# Mutating a nanobody against an IDEAL domain-containing protein

The target is an IDEAL domain-containing protein from Bacillales, possibly just one domain of it.

Target sequence: MYDYVSVYSDQHYSKKIRTEVIEAFFVETLHFERTSRLKFSKMICGELVTAKGISANQNGNYAFDTLDDVKEINLIEIDIPQASTGQMEDEIEEIVYAIAKEFSWIVDLRE

Starting nanobody (VHH, 124 residues): QVQLVESGGGLVQTGDSLRLSCAASGRFLRLLAMGWFRQAPGKERELVAAISKYNGDTYYADFAKGRFTISRDNAKNMLYLRMSSLKPEDTAVYYCAARNTAGLSIRPGEYTYWGQGTQVTVSS

Backbone model:
Amino acid sequence: MYDYVSVYSDQHYSKKIRTEVIEAFFVETLHFERTSRLKFSKMICGELVTAKGISANQNGNYAFDTLDDVKEINLIEIDIPQASTGQMEDEIEEIVYAIAKEFSWIVDLRE
Amino acid sequence: QVQLVESGGGLVQTGDSLRLSCAASGRFLRLLAMGWFRQAPGKERELVAAISKYNGDTYYADFAKGRFTISRDNAKNMLYLRMSSLKPEDTAVYYCAARNTAGLSIRPGEYTYWGQGTQVTVSS
């Protein structure tokens, strides 16, 4: 069972995009609500879908630190609600592909 | 997480056409690259064709170009391989396979999920 979707810059996490660009894209284009810096939520098919922007190292690892000072990111994680439907999956897929297309990033399903 | 079930194999004659089907079940199937592989007796498993759902990018092995077409029905979560101008050397077990990423690959080791395979036999 998949727990989240990762969308990231490249195999080595070597390219980053400014926080302000990511936040504007989520709010203005994807119509998410920014709940705090680099954290987003959206009601989809009655479930709250959450996402966060992350500055990861070259291996894709990161610490669970505050995001207050993160100026650039190379990884977005979208949490998958436990009780998802086919329609919700379609909408999450569209969101994921919009991100990947906008930034030329890679998509992985994660457990 | 993903289950794949092939169908449509059988015995046909040289020059015939055949359509293989793969029923996929699981979540977020549209985020995955999928493909068809084949394995003849005594040979290594080889890619026939692969497809990415989002932009429709496809890749075909040289032996398949011009004769085989890979396609998806996203509403039914089906993957197809239409094979035409079949030859005895196309005789093999054909496998449906999926990655847990959207990028195409020719390498069997890059595919996480596999069906059980369907036999195609082309008589001379």
């Amino acid at each position: 069972m998949y727990d989240y979707v990762s969308v990231y810059s490249d195999q080595h996490y070597s390219k980053k995009i400014r926080t302000e660009v990511i936040e504007a894209f989520f709010v203005e284009t994807l119509h998410f609500e920014r709940t705090s810096r680099l954290k987003f939520s959206k009601m989809i098919c009655g479930e709250l879908v959450t996402a966060k922007g992350i500055s990861a190292n070259q291996n894709g690892n990161y610490a669970f630190d505050t995001l207050d000072d993160v100026k650039e990111i190379n990884l977005i994680e979208i949490d998958i609600p436990q009780a998802s439907t086919g329609q919700m999956e379609d909408e999450i897929e569209e969101i994921v592909y919009a991100i990947a297309k906008e930034f030329s990033w890679i998509v992985d399903l994660r457990e | 997480q993903v289950q794949l079930v092939e169908s449509g194999g059988g015995l046909v004659q040289t020059g015939d056409s055949l359509r293989l089907s793969c029923a996929a079940s699981g979540r977020f199937l549209r985020l995955l690259a999928m493909g068809w592989f084949r394995q003849a007796p005594g040979k290594e498993r080889e890619l026939v064709a692969a497809i990415s759902k989002y932009n429709g990018d496809t890749y075909y092995a040289d032996f398949a170009k011009g004769r085989f077409t890979i396609s998806r029905d996203n509403a039914k979560n089906m993957l197809y391989l239409r094979m035409s101008s079949l030859k005895p050397e196309d005789t093999a077990v054909y496998y449906c396979a999926a990655r847990n990423t959207a990028g195409l690959s020719i390498r069997p080791g890059e595919y996480t999920y596999w069906g059980q395979g369907t036999q195609v036999t082309v008589s001379s």

The site combines a helical surface running from the target's Gly86 to Lys101, a strand from Ile106 to Leu109, and neighbors including Tyr2, Val5, Ile80 and Trp105. Numbering is sequential along each chain and follows no antibody scheme.

None of these nanobodies was made or assayed; all structures and binding effects were computed. Each candidate carried one binder mutation and was compared with the parent, the best design up to that point.

## Arginine 27 to valine

The starting nanobody had no reliable pose, so the contacts of its Arg27, in the binding loop CDR1, were unknown. Under the mutation to valine, predicted affinity went down. The variant's pose was also uncertain, leaving the loss unexplained.

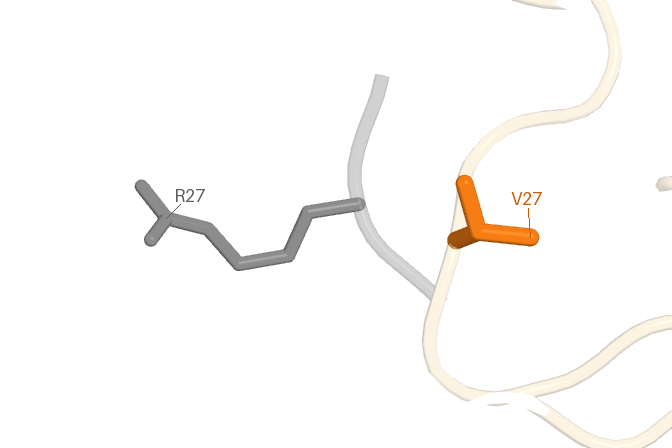
Arginine 27 to valine, overlaid on the variant's pose, with the old side chain gray and the new orange; target residues, blue in these close-ups, are too distant to appear. These views use one predicted model apiece and draw its polar contacts as dashes; the text goes by what most predictions agree on, which may be fewer bonds.

## Phenylalanine 28 to leucine

The binder's Phe28, also in CDR1, had no known partners. When leucine was modeled there, the complex was destabilized. Neither pose was dependable enough to show why.

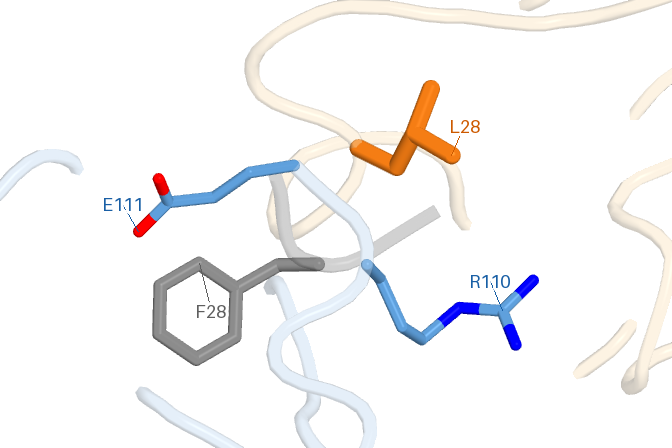
Phenylalanine 28 to leucine, overlaid on the variant's pose, with target Arg110 and Glu111.

## Leucine 32 to valine

Leu32 of CDR1 likewise had no assignable contacts. In simulations, the valine variant was predicted to bind less favorably than the parent. Its placement remained unresolved, and the starting sequence was kept.

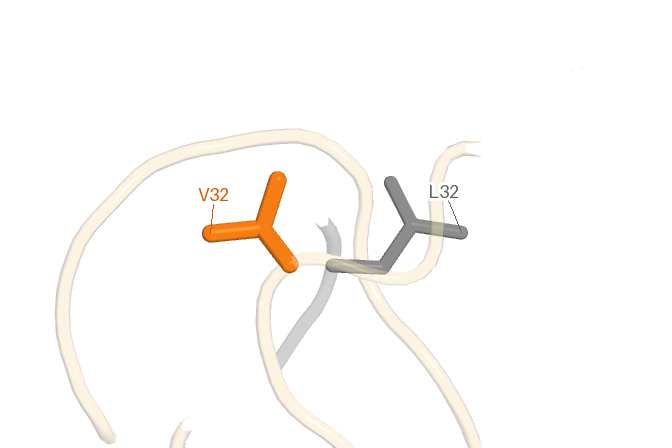
Leucine 32 to valine, overlaid on the variant's pose, with no target residue near enough to draw.

## Alanine 102 to serine

The binder's Ala102 lay in CDR3, its contacts unknown. Set against the parent, the serine variant showed superior predicted binding and became the new parent.

A credible pose emerged, with Ser102 hydrogen-bonding to the backbone of the target's Val107 through both its own backbone and its side chain. Exposed strand edges offer unpaired backbone groups, and the added hydroxyl probably helped fix CDR3 against this one.

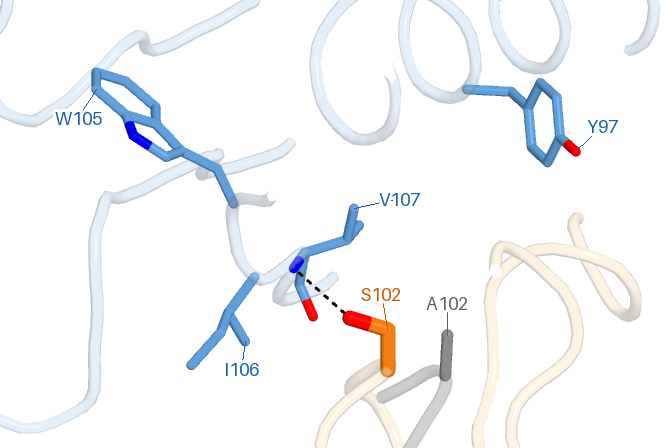
Alanine 102 to serine, with target Tyr97, Trp105, Ile106 and Val107.

## Phenylalanine 28 to tryptophan

The binder's Phe28 now packed against the target's Tyr2, Ile80, Glu89, Ile92, Glu93 and Leu109. With tryptophan in its place, predicted affinity fell sharply. No convincing pose remained. This parent may have accommodated the larger ring poorly, though no contacts established that.

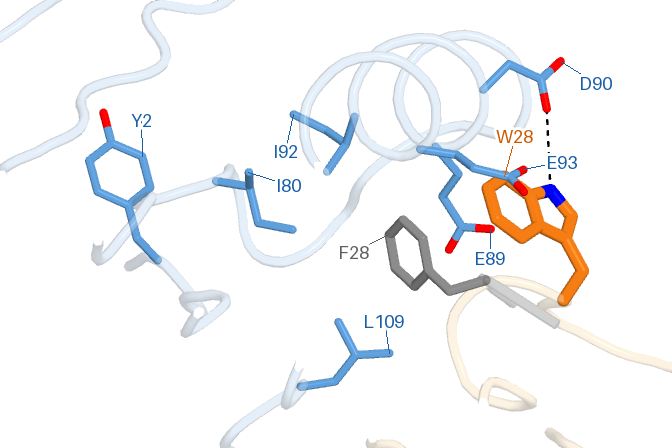
Phenylalanine 28 to tryptophan, with target Tyr2, Ile80, Glu89, Ile92 and Leu109.

## Tyrosine 54 to lysine

Tyr54, in the binder's CDR2, rested on the target's Tyr97 and Ala100. When lysine was modeled, the complex was destabilized. The pose became uncertain, plausibly because a flexible, charged chain could not replace a flat ring on that surface.

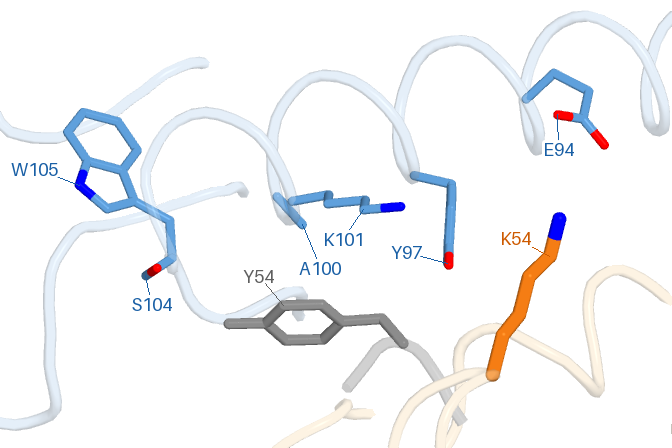
Tyrosine 54 to lysine, overlaid on the parent's pose, with target Tyr97, Ala100 and Lys101.

## Leucine 31 to isoleucine

Leu31 of CDR1 touched the target's Glu93, Val96, Tyr97 and Val107, spanning helix and strand. The isoleucine variant was computed to bind far less favorably than the parent and could not be placed reliably. Isoleucine is similarly hydrophobic but branches closer to the backbone, which suggested that shape mattered here.

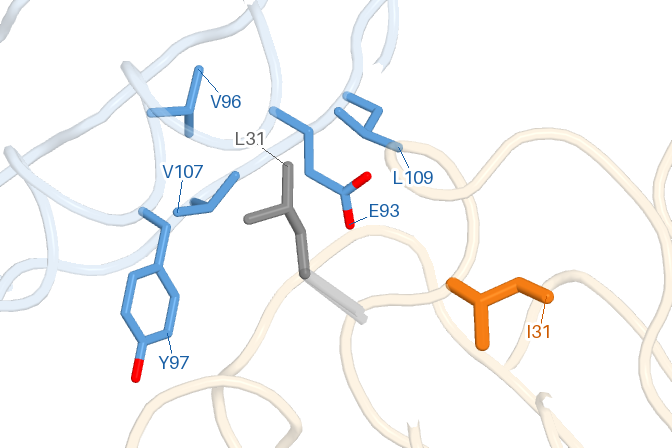
Leucine 31 to isoleucine, overlaid on the parent's pose, with target Glu93, Val96, Tyr97 and Val107.

## Leucine 29 to glutamine

Leu29 of CDR1 only grazed the target's Glu93. Compared with the parent, the glutamine variant's predicted binding was far inferior, and its pose was unresolved. So small a contact did not explain this; leucine may instead have supported the loop's own shape.

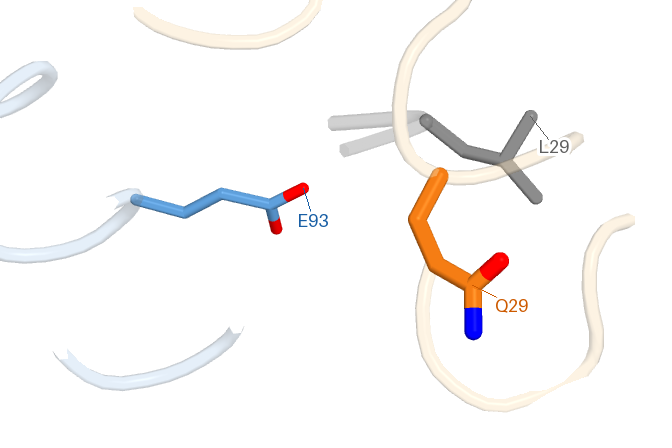
Leucine 29 to glutamine, with target Glu93.

## Phenylalanine 28 to leucine, with Ser102 present

The binder's Phe28 still occupied the patch around the target's Tyr2, Ile80, Ile92 and Leu109. Under the mutation to leucine, predicted affinity dropped steeply. No trustworthy pose was found, and the smaller side chain probably covered too little of the patch.

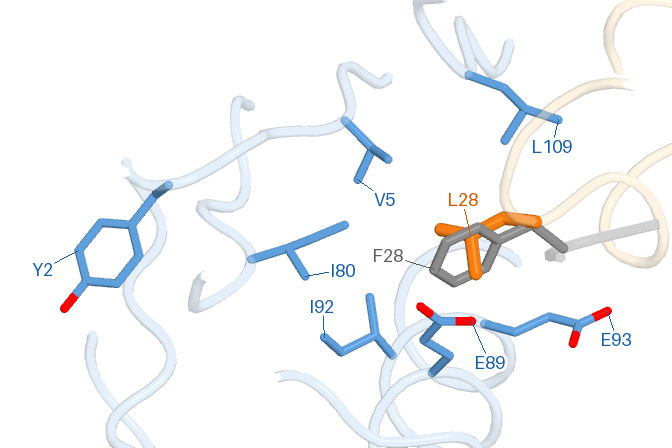
Phenylalanine 28 to leucine, with target Tyr2, Val5, Ile80, Ile92 and Leu109.

## Leucine 31 to phenylalanine

The binder's Leu31 sat among the target's Glu93, Val96, Tyr97 and Val107. Modeling phenylalanine there greatly destabilized the complex. The pose was again unreliable, perhaps because a rigid ring fitted poorly into a space that suited leucine.

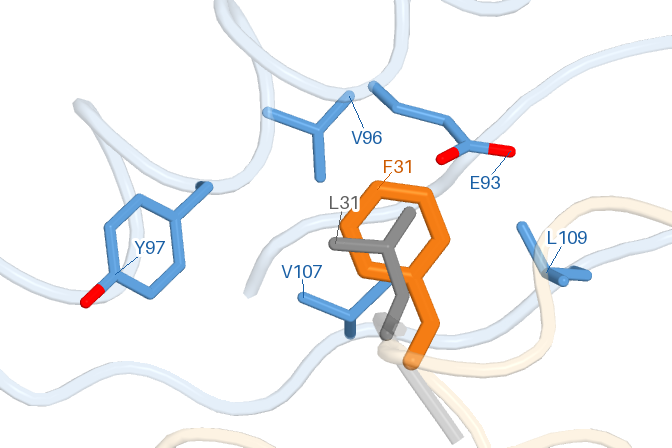
Leucine 31 to phenylalanine, with target Glu93, Val96, Tyr97 and Val107.

## Lysine 53 to tryptophan

Lys53 of CDR2 leaned on the target's Tyr97. In simulations, the tryptophan variant was predicted to bind more favorably than the parent, and it was carried forward.

Trp53 touched the same tyrosine, while the binder's Asn100 lost a hydrogen bond to the target's Tyr2. A broad ring may have suited Tyr97 better, but the contacts alone did not account for the gain.

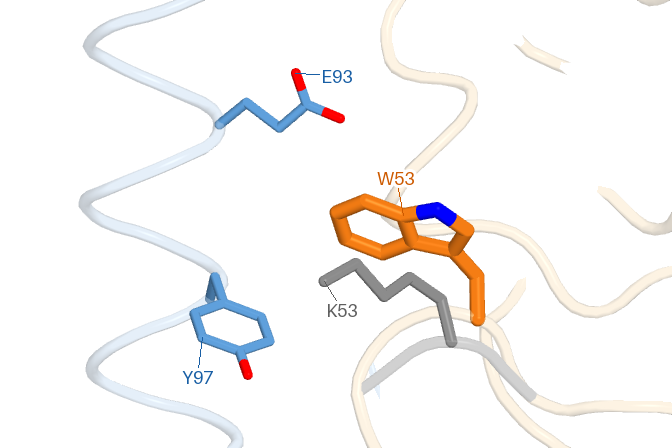
Lysine 53 to tryptophan, with target Glu93 and Tyr97.

## Asparagine 100 to leucine

Asn100 of CDR3 made a backbone-to-backbone hydrogen bond with the target's Leu109. The leucine variant's predicted binding was essentially indistinguishable from that of the parent, which was retained.

Leu100 kept that bond and packed on the target's Tyr2. However, the binder's Tyr113 lost its hydrogen bond to Tyr2, and its Gln1 left the target's Met1. These changes may have canceled out.

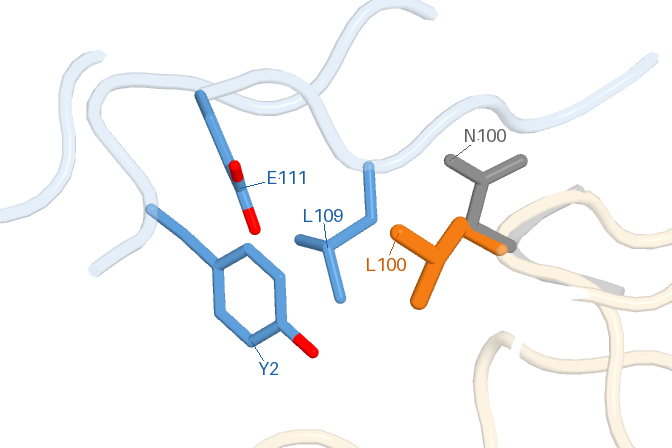
Asparagine 100 to leucine, with target Tyr2, Leu109 and Glu111.

## Threonine 101 to serine

Thr101 of CDR3 hydrogen-bonded to the target's Val107 backbone and to Asp108, against which it also packed. With serine, predicted affinity rose substantially, making this candidate the parent.

Ser101 preserved the hydrogen bonds but gave up the packing. The binder's Asn100 regained its bond to the target's Tyr2 and packed against it, while its Arg27 lost a bond to the target's Ser84. Removing a methyl group while keeping the hydroxyl likely let CDR3 settle better along the strand.

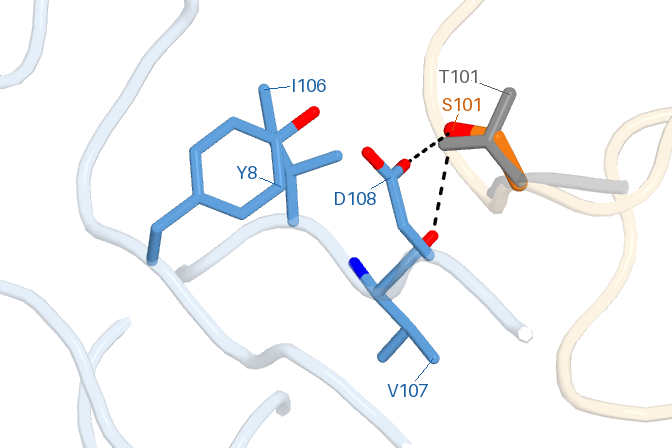
Threonine 101 to serine, with target Tyr8, Ile106, Val107 and Asp108.

## Phenylalanine 28 to leucine, with Trp53 and Ser101 added

In this parent, Phe28 contacted the target's Tyr2, Glu89, Ile92, Glu93 and Leu109. When leucine was modeled, the complex was destabilized.

Leu28 reached Ile80 but lost Tyr2 and Glu93. The binder's Arg27 recovered its bond to the target's Ser84, whereas its Arg30 lost a salt bridge to the target's Glu94. Leucine again seemed too small to span the patch.

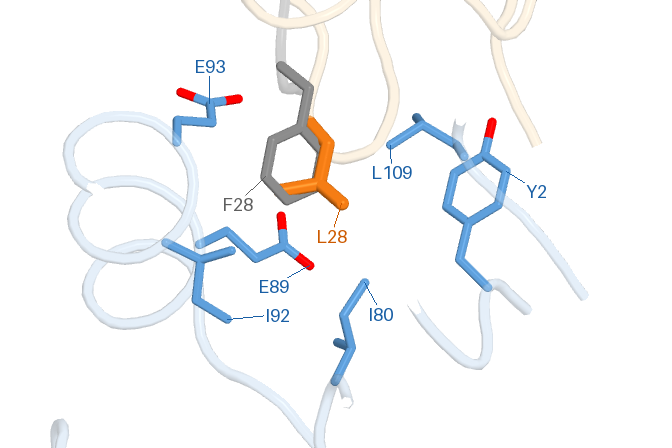
Phenylalanine 28 to leucine, with target Tyr2, Ile80, Glu89, Ile92, Glu93 and Leu109.

## Asparagine 100 to threonine

The binder's Asn100 hydrogen-bonded to and packed on the target's Tyr2, besides pairing with the Leu109 backbone. The threonine variant was predicted to bind much less favorably than the parent and had no dependable pose. Since leucine had been tolerated in an earlier parent, threonine's shorter reach or branching near the backbone was a likelier cause than loss of the amide.

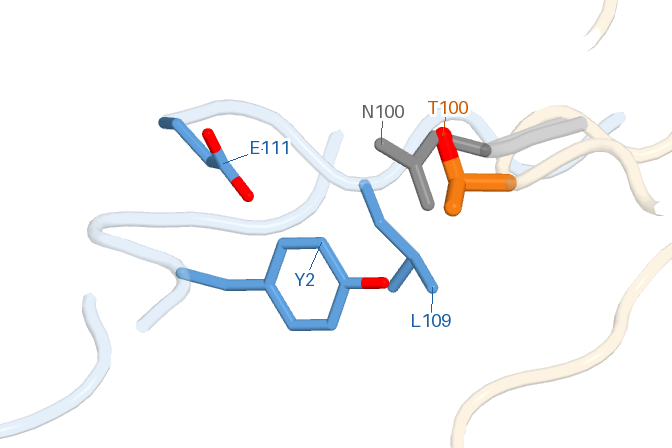
Asparagine 100 to threonine, overlaid on the parent's pose, with target Tyr2, Leu109 and Glu111.

## Phenylalanine 28 to tryptophan, with Trp53 and Ser101 added

The binder's Phe28 still lay against the target's Tyr2, Glu89, Ile92, Glu93 and Leu109. Set against the parent, the tryptophan variant had superior predicted binding and replaced it.

Trp28 kept those contacts, extended to Val5 and Ile80, and hydrogen-bonded to Glu89. Its larger ring, bearing an NH donor, apparently suited a hydrophobic patch with an acidic rim. The same mutation had fared badly before, so the benefit seemed to depend on Trp53, Ser101 or both.

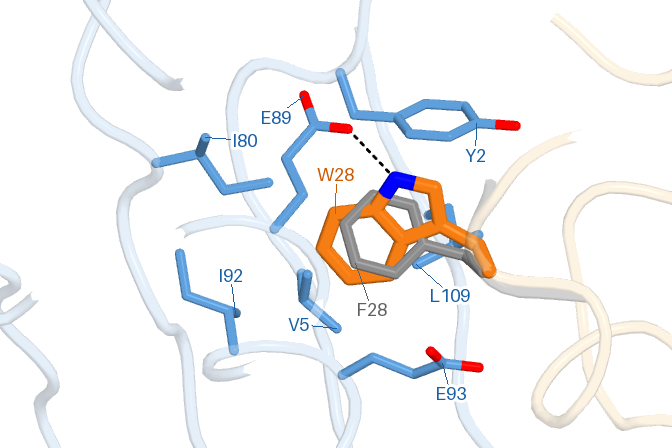
Phenylalanine 28 to tryptophan, with target Tyr2, Val5, Ile80, Glu89, Ile92 and Leu109.

## Leucine 31 to arginine

The binder's Leu31 remained against the target's Glu93, Val96, Tyr97 and Val107. Under the mutation to arginine, predicted affinity fell sharply, and the pose became indeterminate. Despite nearby glutamates, a long, charged chain probably fitted this largely nonpolar niche poorly.

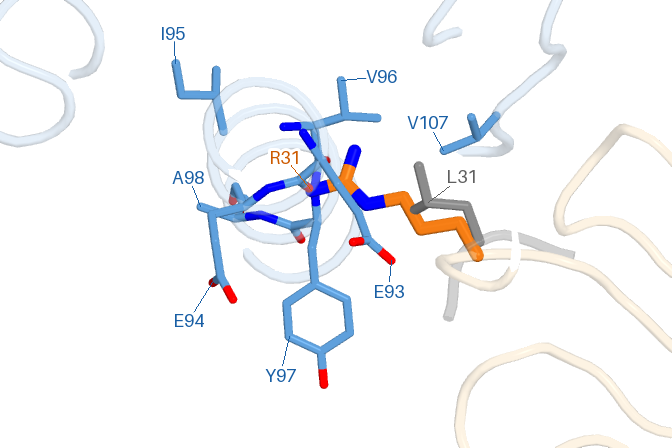
Leucine 31 to arginine, with target Glu93, Glu94, Val96, Tyr97 and Val107.

## Tyrosine 54 to arginine

The binder's Tyr54 packed on the target's Tyr97 and Ala100 and hydrogen-bonded to the Trp105 backbone. When arginine was modeled, the complex was strongly destabilized.

Arg54 made no lasting contact and the pose shifted. The binder's Arg27, Trp28 and Asn100 lost hydrogen bonds to the target's Gly86 backbone, Glu89 and Tyr2, respectively. As with lysine, losing the ring likely removed an anchor, and the target's Lys101 may have repelled the charge.

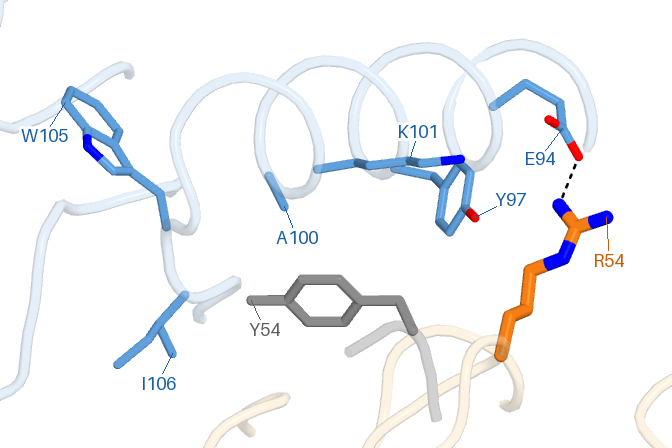
Tyrosine 54 to arginine, with target Tyr97, Ala100, Lys101 and Trp105.

## What this target wants from a binder

The best design combined alanine 102 to serine, lysine 53 to tryptophan, threonine 101 to serine and phenylalanine 28 to tryptophan. Its predicted binding far exceeded that of the starting nanobody, and its modeled interface was well defined.

Final sequence: QVQLVESGGGLVQTGDSLRLSCAASGRWLRLLAMGWFRQAPGKERELVAAISWYNGDTYYADFAKGRFTISRDNAKNMLYLRMSSLKPEDTAVYYCAARNSSGLSIRPGEYTYWGQGTQVTVSS

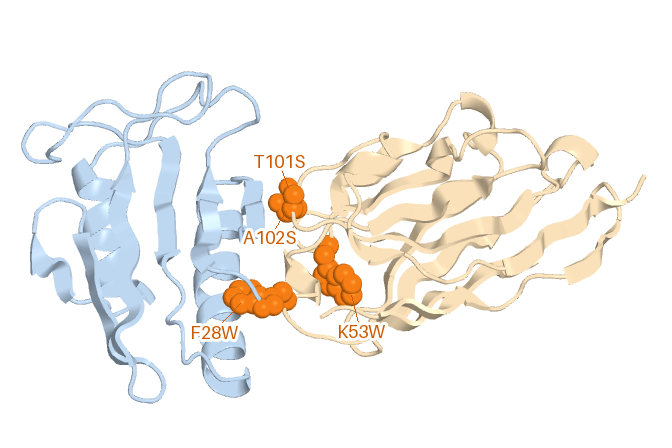
The final complex, with the target pale blue, the binder pale orange and the mutated side chains as orange spheres.

Along the target's Val107 to Leu109 strand, the predictions favored backbone pairing by CDR3, with small hydroxyl side chains at binder positions 101 and 102. The binder's Asn100 and Tyr113 hydrogen-bonded to the target's Tyr2.

Toward the helix, they favored an aromatic ring at binder position 28, with tryptophan best once Trp53 and Ser101 were present, along with leucine at 31 and tyrosine at 54. Trp53 was preferred to lysine, although it was not among the final model's main contacts. The binder's positive charges met the acidic rim, Arg27 pairing with the target's Asp90 and Arg30 with its Glu93 and Glu94.

The predictions argued against leucine at binder position 28, glutamine at 29, isoleucine, phenylalanine or arginine at 31, positive charge at 54 and threonine at 100. Overall, they favored closely fitting hydrophobic side chains in the middle, serines along the strand and salt bridges at the edge.